Nanobody design against a DUF3144 domain

The site on this DUF3144 domain-containing protein from Burkholderiaceae poses a problem of mixed chemistry. Its helices present aromatic rings and leucines alongside arginines, and an adjoining loop is acidic, so a binder must cover nonpolar surface while accommodating charges of both signs. All structures and effects on binding described here come from computational prediction, not laboratory testing.

Target sequence: MTLETTLQQFQDSLPGTDAFVTVKKATRELIDADPAHAAAYFLLYGFARSYVLLYEDQAVTMDFAEAAKQELLGYMQGIARTLHGESAALLAEMNRIVSAYQGGKKTF

Starting nanobody (VHH): QLQLVESGGGLVQAGGSMRLSCAASRNIGNYLVGWHRQAPGKQRELVAKIFRGRIYYADSVKGRFTISRDNTKNTVYLQMNSLKVEDTAVYYCAAPQKFAFEDYWGQGTQVTVSS

Modelled complex:
Amino acid sequence: MTLETTLQQFQDSLPGTDAFVTVKKATRELIDADPAHAAAYFLLYGFARSYVLLYEDQAVTMDFAEAAKQELLGYMQGIARTLHGESAALLAEMNRIVSAYQGGKKTF
Amino acid sequence: QLQLVESGGGLVQAGGSMRLSCAASRNIGNYLVGWHRQAPGKQRELVAKIFRGRIYYADSVKGRFTISRDNTKNTVYLQMNSLKVEDTAVYYCAAPQKFAFEDYWGQGTQVTVSS
């Protein structure tokens, strides 16, 4: 399992809680399998876990579910693009993601 | 570490009311807090949860139970009205963390509803 395969599975999934559960479980496993990138995986894990905690028992609109999917997908894409490059690039992307998250609507 | 202590349980007749308290060791205003219950021989189920202004109730308790928060006392309440024998359970509060690997549960408080 890799972040790239997890990203592809998420991109191809229907919006909603089940897709976020899949990302939560996969990123939790990646923390153990690839500890050199644990912080990046933990950040994504926390976002996915947050959505599950907030919405697993609630109906949400399709527009909301799609917006949440696109937000997490964007963060996953950014991490995937920088994961195997220079450490400074990965750190910068993680910081950009946190800043975007703080300033956004926090669908999770 | 955050500690949660449930209280307020006991014996009550069907149709009666009871209020449970979940006292926290520190401010919980930014925490998702949930009440769960576990009847004998059954799996633990979510009853109600609160995060800031968002509230959820299980269908089995809608209209009868009310969850609320008093941030000045670091306490979350579950007001239970029109109690039924089926509400008999150990009630637990929890405040799961977004960036944690495990859920954390209190010891619980017994609620027994007699007919």

Numbering is sequential along each chain and follows no antibody scheme. In the starting model, the binder's CDR3 loop lies along the helical surface around target F42 and R49, while CDR1 and CDR2 meet the stretch from target L53 to D57. Each round mutates the parent, meaning the best design so far.

1. L32F in CDR1 and F51H in CDR2 replace a leucine resting on target L53 and L54 and a phenylalanine against target L54. The pair is a predicted loss for binding, and the starting design remains the parent. The variant cannot be placed reliably on the target, so its contacts are unknown. Extra bulk at 32 or a more polar ring at 51 may suit this leucine patch poorly.

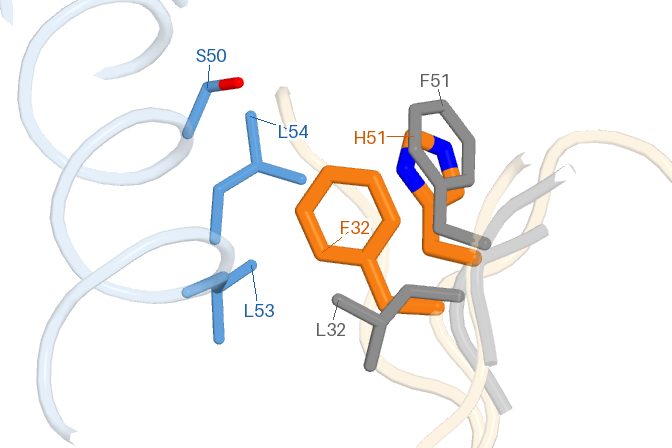
L32F and F51H beside target S50, L53 and L54, with old side chains gray, new ones orange and target residues blue. In every panel, a dashed line is a polar contact in that particular model; the text follows the consensus of the predictions, so the two can differ.

2. L32V, Y56F and Q97G touch all three CDRs. Binder L32 meets target L53 and L54, binder Y56 lies against target D57, and the backbone of binder Q97 hydrogen-bonds to target R49. Predicted affinity for this variant goes down, and the parent stays. No dependable binding arrangement emerges, leaving the shorter side chain, the missing hydroxyl and the more flexible backbone all as possible causes.

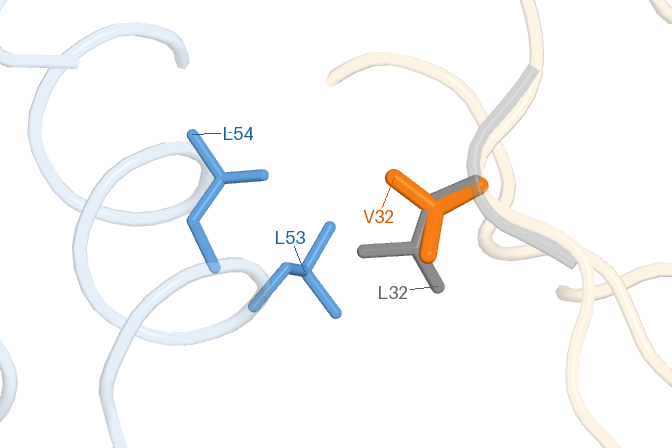
L32V near target L53 and L54, with the variant laid onto the parent's pose.

3. L32F and Y56F are combined with P96I and F99W in CDR3. The first two positions contact target L53, L54 and D57; the proline touches target L53, and the phenylalanine covers target F42, L43 and G46. The variant is predicted to bind less avidly than the parent and is set aside. Its position on the target is uncertain. Three of the mutations add bulk, so crowding is plausible.

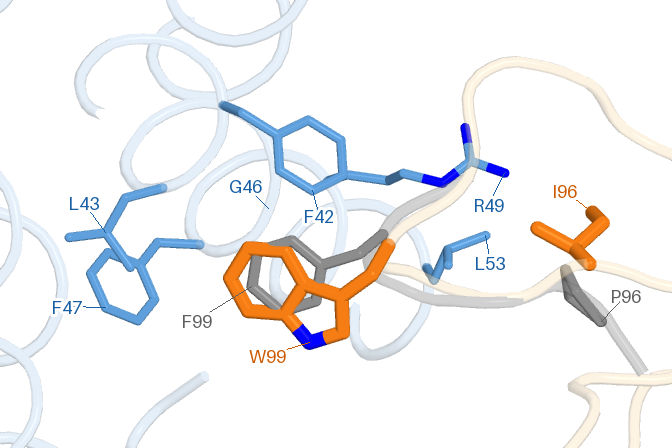
F99W and P96I with target F42, L43, G46, F47, R49 and L53.

4. K98W, F99Q and A100W rewrite the middle of CDR3. The lysine leans on target S50, the phenylalanine covers target F42, L43 and G46, and the backbone at 98 and 100 bonds to target R49, with 100 also reaching target Y45. The result is modelled as a looser binder than the parent and is dropped. No trustworthy complex is available. Polar glutamine may cover the nonpolar patch badly, or the tryptophans may not fit.

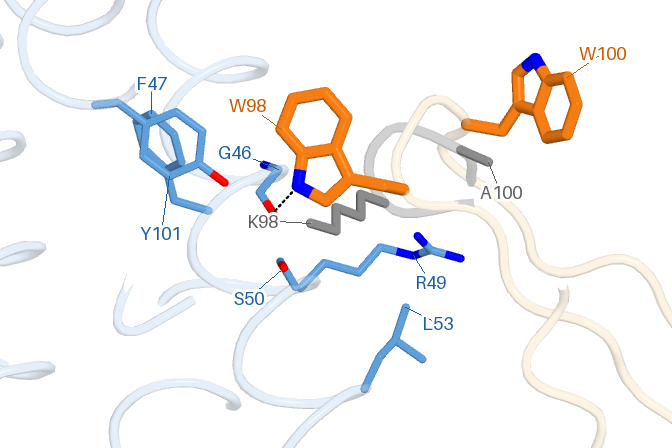
K98W and A100W with target G46, F47, R49, S50 and L53.

5. K49W and Y56H alter CDR2, where the lysine hydrogen-bonds to the backbone of target L53 and the tyrosine rests on target D57. Binding is expected to decrease relative to the parent, which is kept. The new contacts are unresolved, but a rigid indole would probably struggle to replace a flexible amine that reaches a backbone carbonyl. The histidine may also contribute.

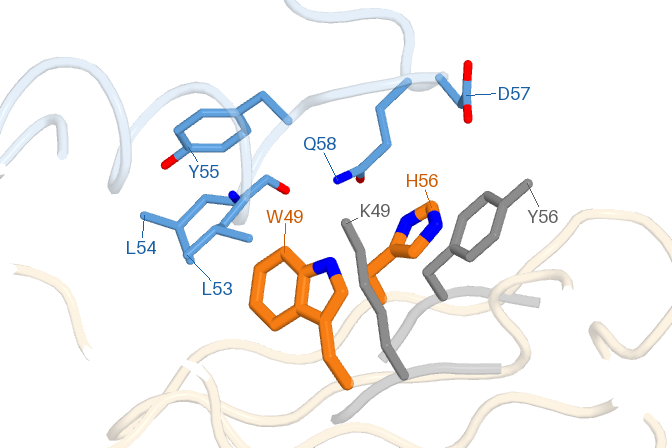
K49W and Y56H with target L53, L54, Y55, D57 and Q58.

6. K98R, F99V, F101Y and E102L all fall in CDR3. The lysine contacts target R49 and S50, binder F99 covers target F42, L43 and G46, and binder F101 sits among target R28, I31, F42 and Y45. The glutamate has no consistent partner. The set is a computed loss for binding and is not retained. The model finds no convincing fit; shrinking one phenylalanine or adding a hydroxyl to the other could disturb nonpolar packing.

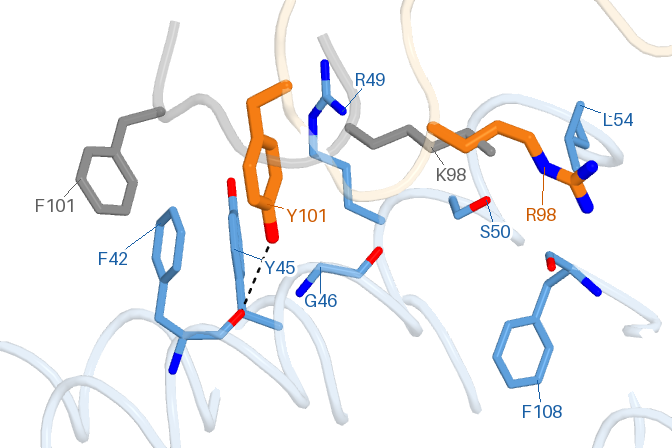
Binder K98R and F101Y with target F42, Y45, G46, R49, S50, L54 and F108.

7. R52E changes a CDR2 residue with no regular target contact, while K98A and A100D change CDR3 residues whose backbones bond to target R49. The lysine also touches target S50, and the alanine backbone bonds to target Y45. Predicted affinity goes up sharply, and this variant becomes the parent. Binder A98 still touches target S50 but loses its backbone bond, whereas D100 keeps those of the alanine. Elsewhere, framework L46 gains contact with target D57, binder K49 bonds to the backbone of target L54, and binder R54 settles against that leucine. All three mutations make the binder more negative, which may suit a site bearing arginines, though none can be credited alone.

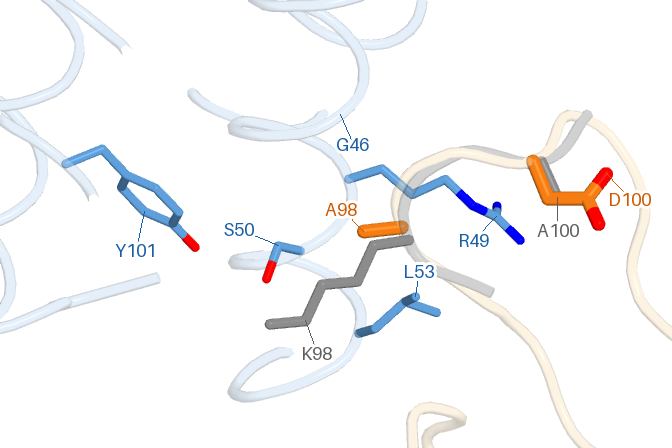
K98A and A100D with target G46, R49, S50 and L53.

8. Q97G alone removes the side chain of a CDR3 residue whose backbone bonds to target R49. The variant is expected to bind far less avidly than the parent and is discarded. It has no reliable placement. Glycine can make the same backbone bond, so the cost may lie in the shape or mobility of this particular loop.

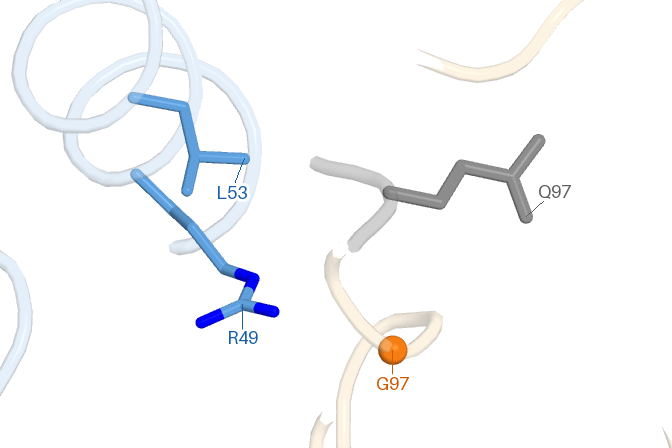
Q97G near target R49 and L53, with the variant laid onto the parent's pose.

9. Q97V puts a branched, nonpolar side chain at the same position, where the glutamine's backbone engages target R49. The result is a looser predicted binder than the parent, which stays. The backbone bond survives, so the contacts do not explain the decline.

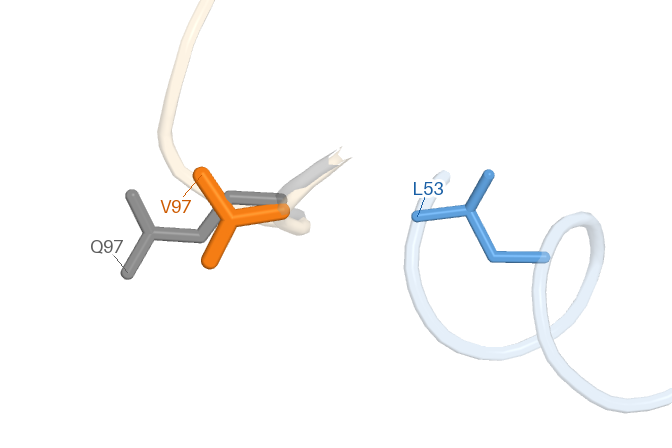
Q97V beside target L53.

10. P96A and Q97G together replace the proline against target L53 and the glutamine whose backbone bonds to target R49. Binding is expected to increase relative to the parent, and both mutations are carried forward. The new residues preserve those contacts, although binder F99 loses touch with target L43 and F47. Only P96A separates this variant from that of round 8, so the alanine makes the difference when glycine follows it. Removing the proline ring may let the loop take a shape that suits glycine.

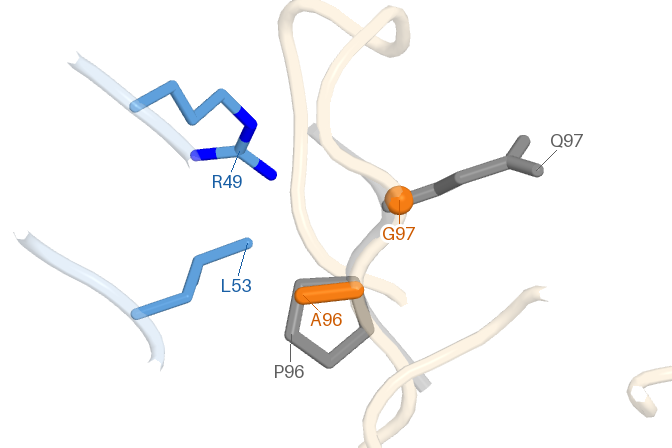
P96A and Q97G with target R49 and L53.

11. R54Y replaces a CDR2 arginine that lies on target L54 and hydrogen-bonds to target Y55, and F99L replaces the ring over target F42 and G46. Together they are a large predicted loss for binding, and the parent is unchanged. The complex is too uncertain to read. Either the arginine's reach and hydrogen bonding or the phenylalanine's flat face may be what is missed.

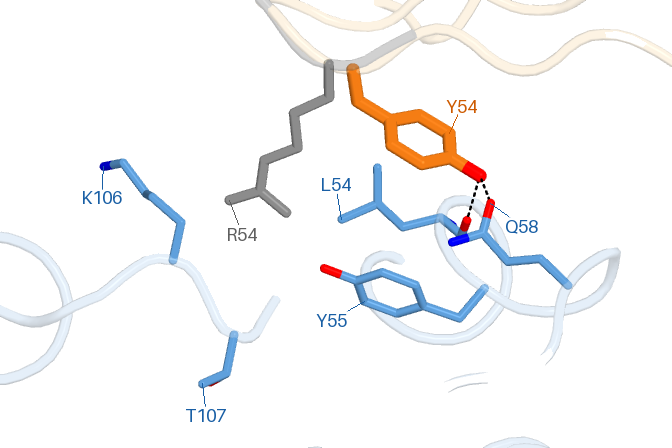
Binder R54Y with target L54, Y55, Q58, K106 and T107.

12. A96K lengthens the CDR3 side chain that touches target L53 and adds a positive charge. Predicted affinity goes up, making this the parent. The lysine contacts the same leucine and gains no new partner, so the reason is unclear. Its long aliphatic stem may cover the leucine well, or its charge may be drawn toward nearby target E56, though no salt bridge appears.

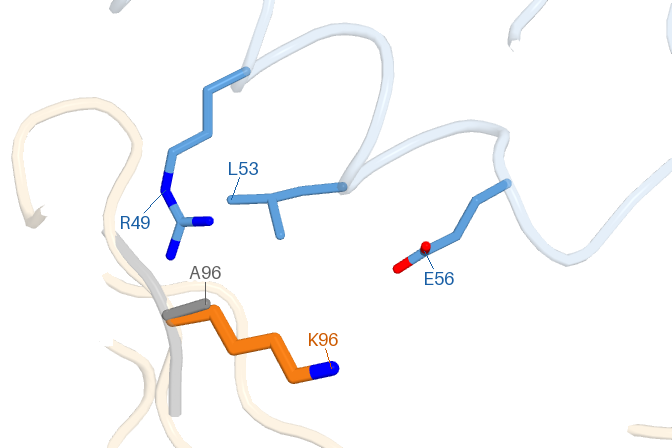
A96K with target R49, L53 and E56.

13. D103F exchanges the CDR3 aspartate that forms a salt bridge with target R49 for an aromatic ring. The variant is predicted to bind much less avidly than the parent and goes no further. No credible bound arrangement is found. As a lone mutation, it points directly to this position: the carboxylate probably balances the arginine's charge and may hold it in place for the CDR3 backbone.

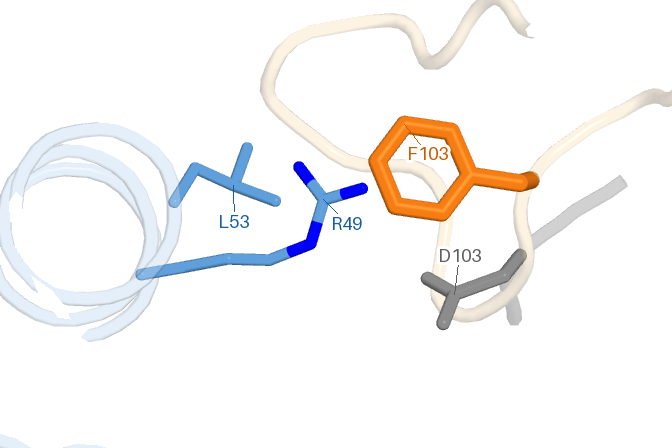
D103F with target R49 and L53.

14. L32V shortens the CDR1 residue on target L53 and L54, and F51Y adds a hydroxyl to the CDR2 ring against target L54. The result is modelled as about as tight a binder as the parent, which is retained. The valine reaches only target L53, while the tyrosine still meets target L54. This suggests that the leucine patch tolerates modest changes, though opposing effects could be cancelling.

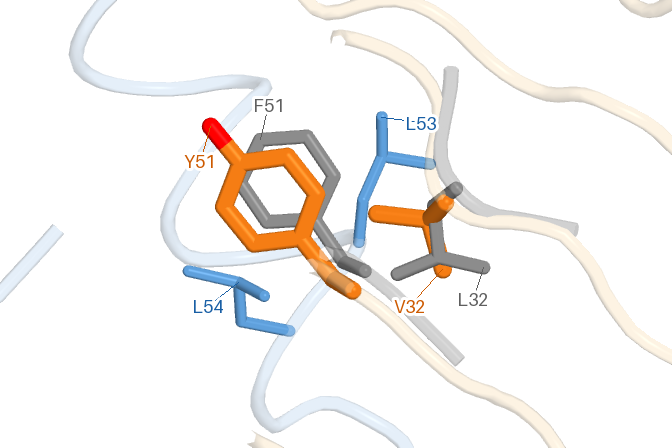
L32V and F51Y with target L53 and L54.

15. G29I and L32V in CDR1 accompany G53E in CDR2 and the reversion K96A in CDR3. Neither glycine has a lasting target contact; the leucine touches target L53 and L54, and the lysine target L53. Binding is expected to increase relative to the parent, and all four mutations are adopted. Binder V32 and A96 both rest on target L53, while binder I29 and E53 find no regular partner. The backbone of binder E102 gains a bond to target R49, and that of binder D100 loses its bond to target Y45. Added negative charge or less flexible loops might help, but charge alone is an incomplete explanation, given the predicted gain from lysine in round 12.

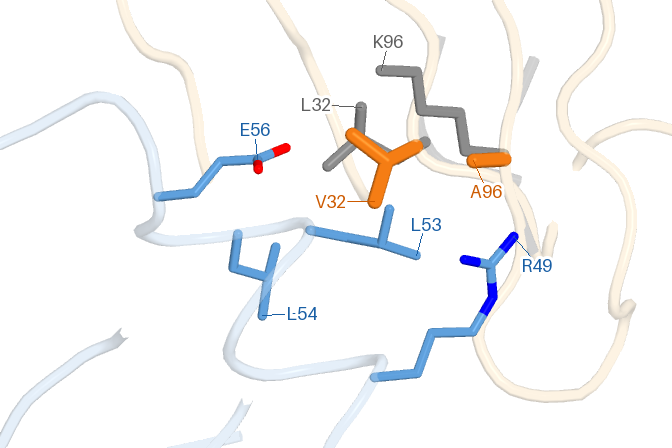
L32V and K96A with target R49, L53, L54 and E56.

16. R54L and Y56G in CDR2 come with F99Y in CDR3. The arginine engages target L54 and Y55, the tyrosine bonds to the backbone of target D57 and lies against target Q58, and the phenylalanine covers target F42 and G46. The combination is a large computed loss for binding, and the parent stands. The leucine touches both of the arginine's partners but makes no hydrogen bond, and the glycine only grazes target Q58. Binder Y99 keeps the earlier contacts, also touching target L43 and bonding to its backbone. Binder K49 trades its salt bridge with target D57 for contacts with target E56 and Q58, and binder E102 loses its bond to target R49. Disrupted polar contacts in CDR2 may outweigh anything the new tyrosine adds.

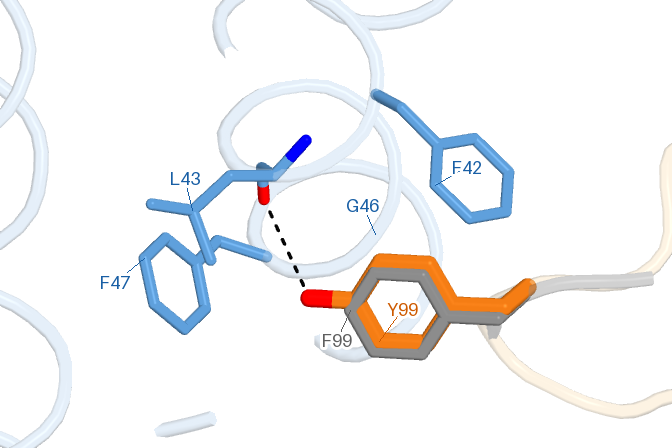
F99Y with target F42, L43, G46 and F47.

The best design overall is that of round 15. It carries G29I, L32V, R52E, G53E, P96A, Q97G, K98A and A100D, has a confidently modelled interface, and is predicted to bind far better than the starting nanobody.

Final sequence: QLQLVESGGGLVQAGGSMRLSCAASRNIINYVVGWHRQAPGKQRELVAKIFEERIYYADSVKGRFTISRDNTKNTVYLQMNSLKVEDTAVYYCAAAGAFDFEDYWGQGTQVTVSS

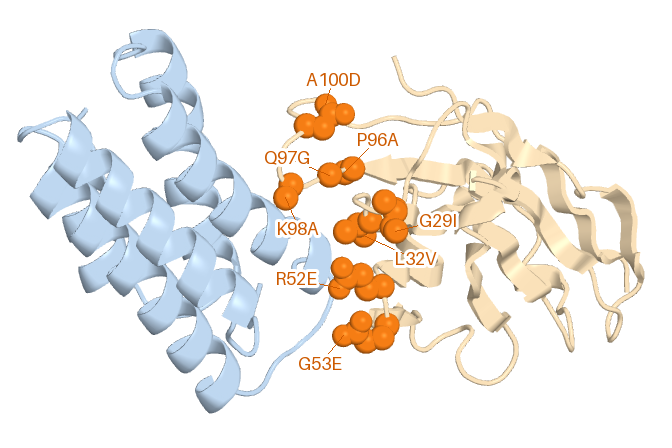
The whole final complex, with the target pale blue, the binder pale orange and side chains that differ from the start as orange spheres.

The predictions favor a binder organized around target R49, with an aspartate at binder 103 for the salt bridge and backbone hydrogen bonds from 97, 100 and 102. Phenylalanines at binder 99 and 101 cover the helical surface around target F42. Every variant that changes either fares worse, though always with other mutations present. Alanine or lysine at binder 96 and leucine or valine at 32 suit target L53, and a phenylalanine or tyrosine at 51 suits target L54. In CDR2, the favored designs keep binder K49, R54 and Y56 for polar contacts along target L53 to D57. They also carry a small residue at 98 and acidic ones at 52, 53 and 100, changes supported only in combination.

The predictions argue against replacing binder D103 with a nonpolar ring, stripping the polar contacts from CDR2, or loading the interface with bulkier aromatics. They also disfavor glycine or valine at binder 97 while proline occupies 96, so those neighboring positions are best designed together.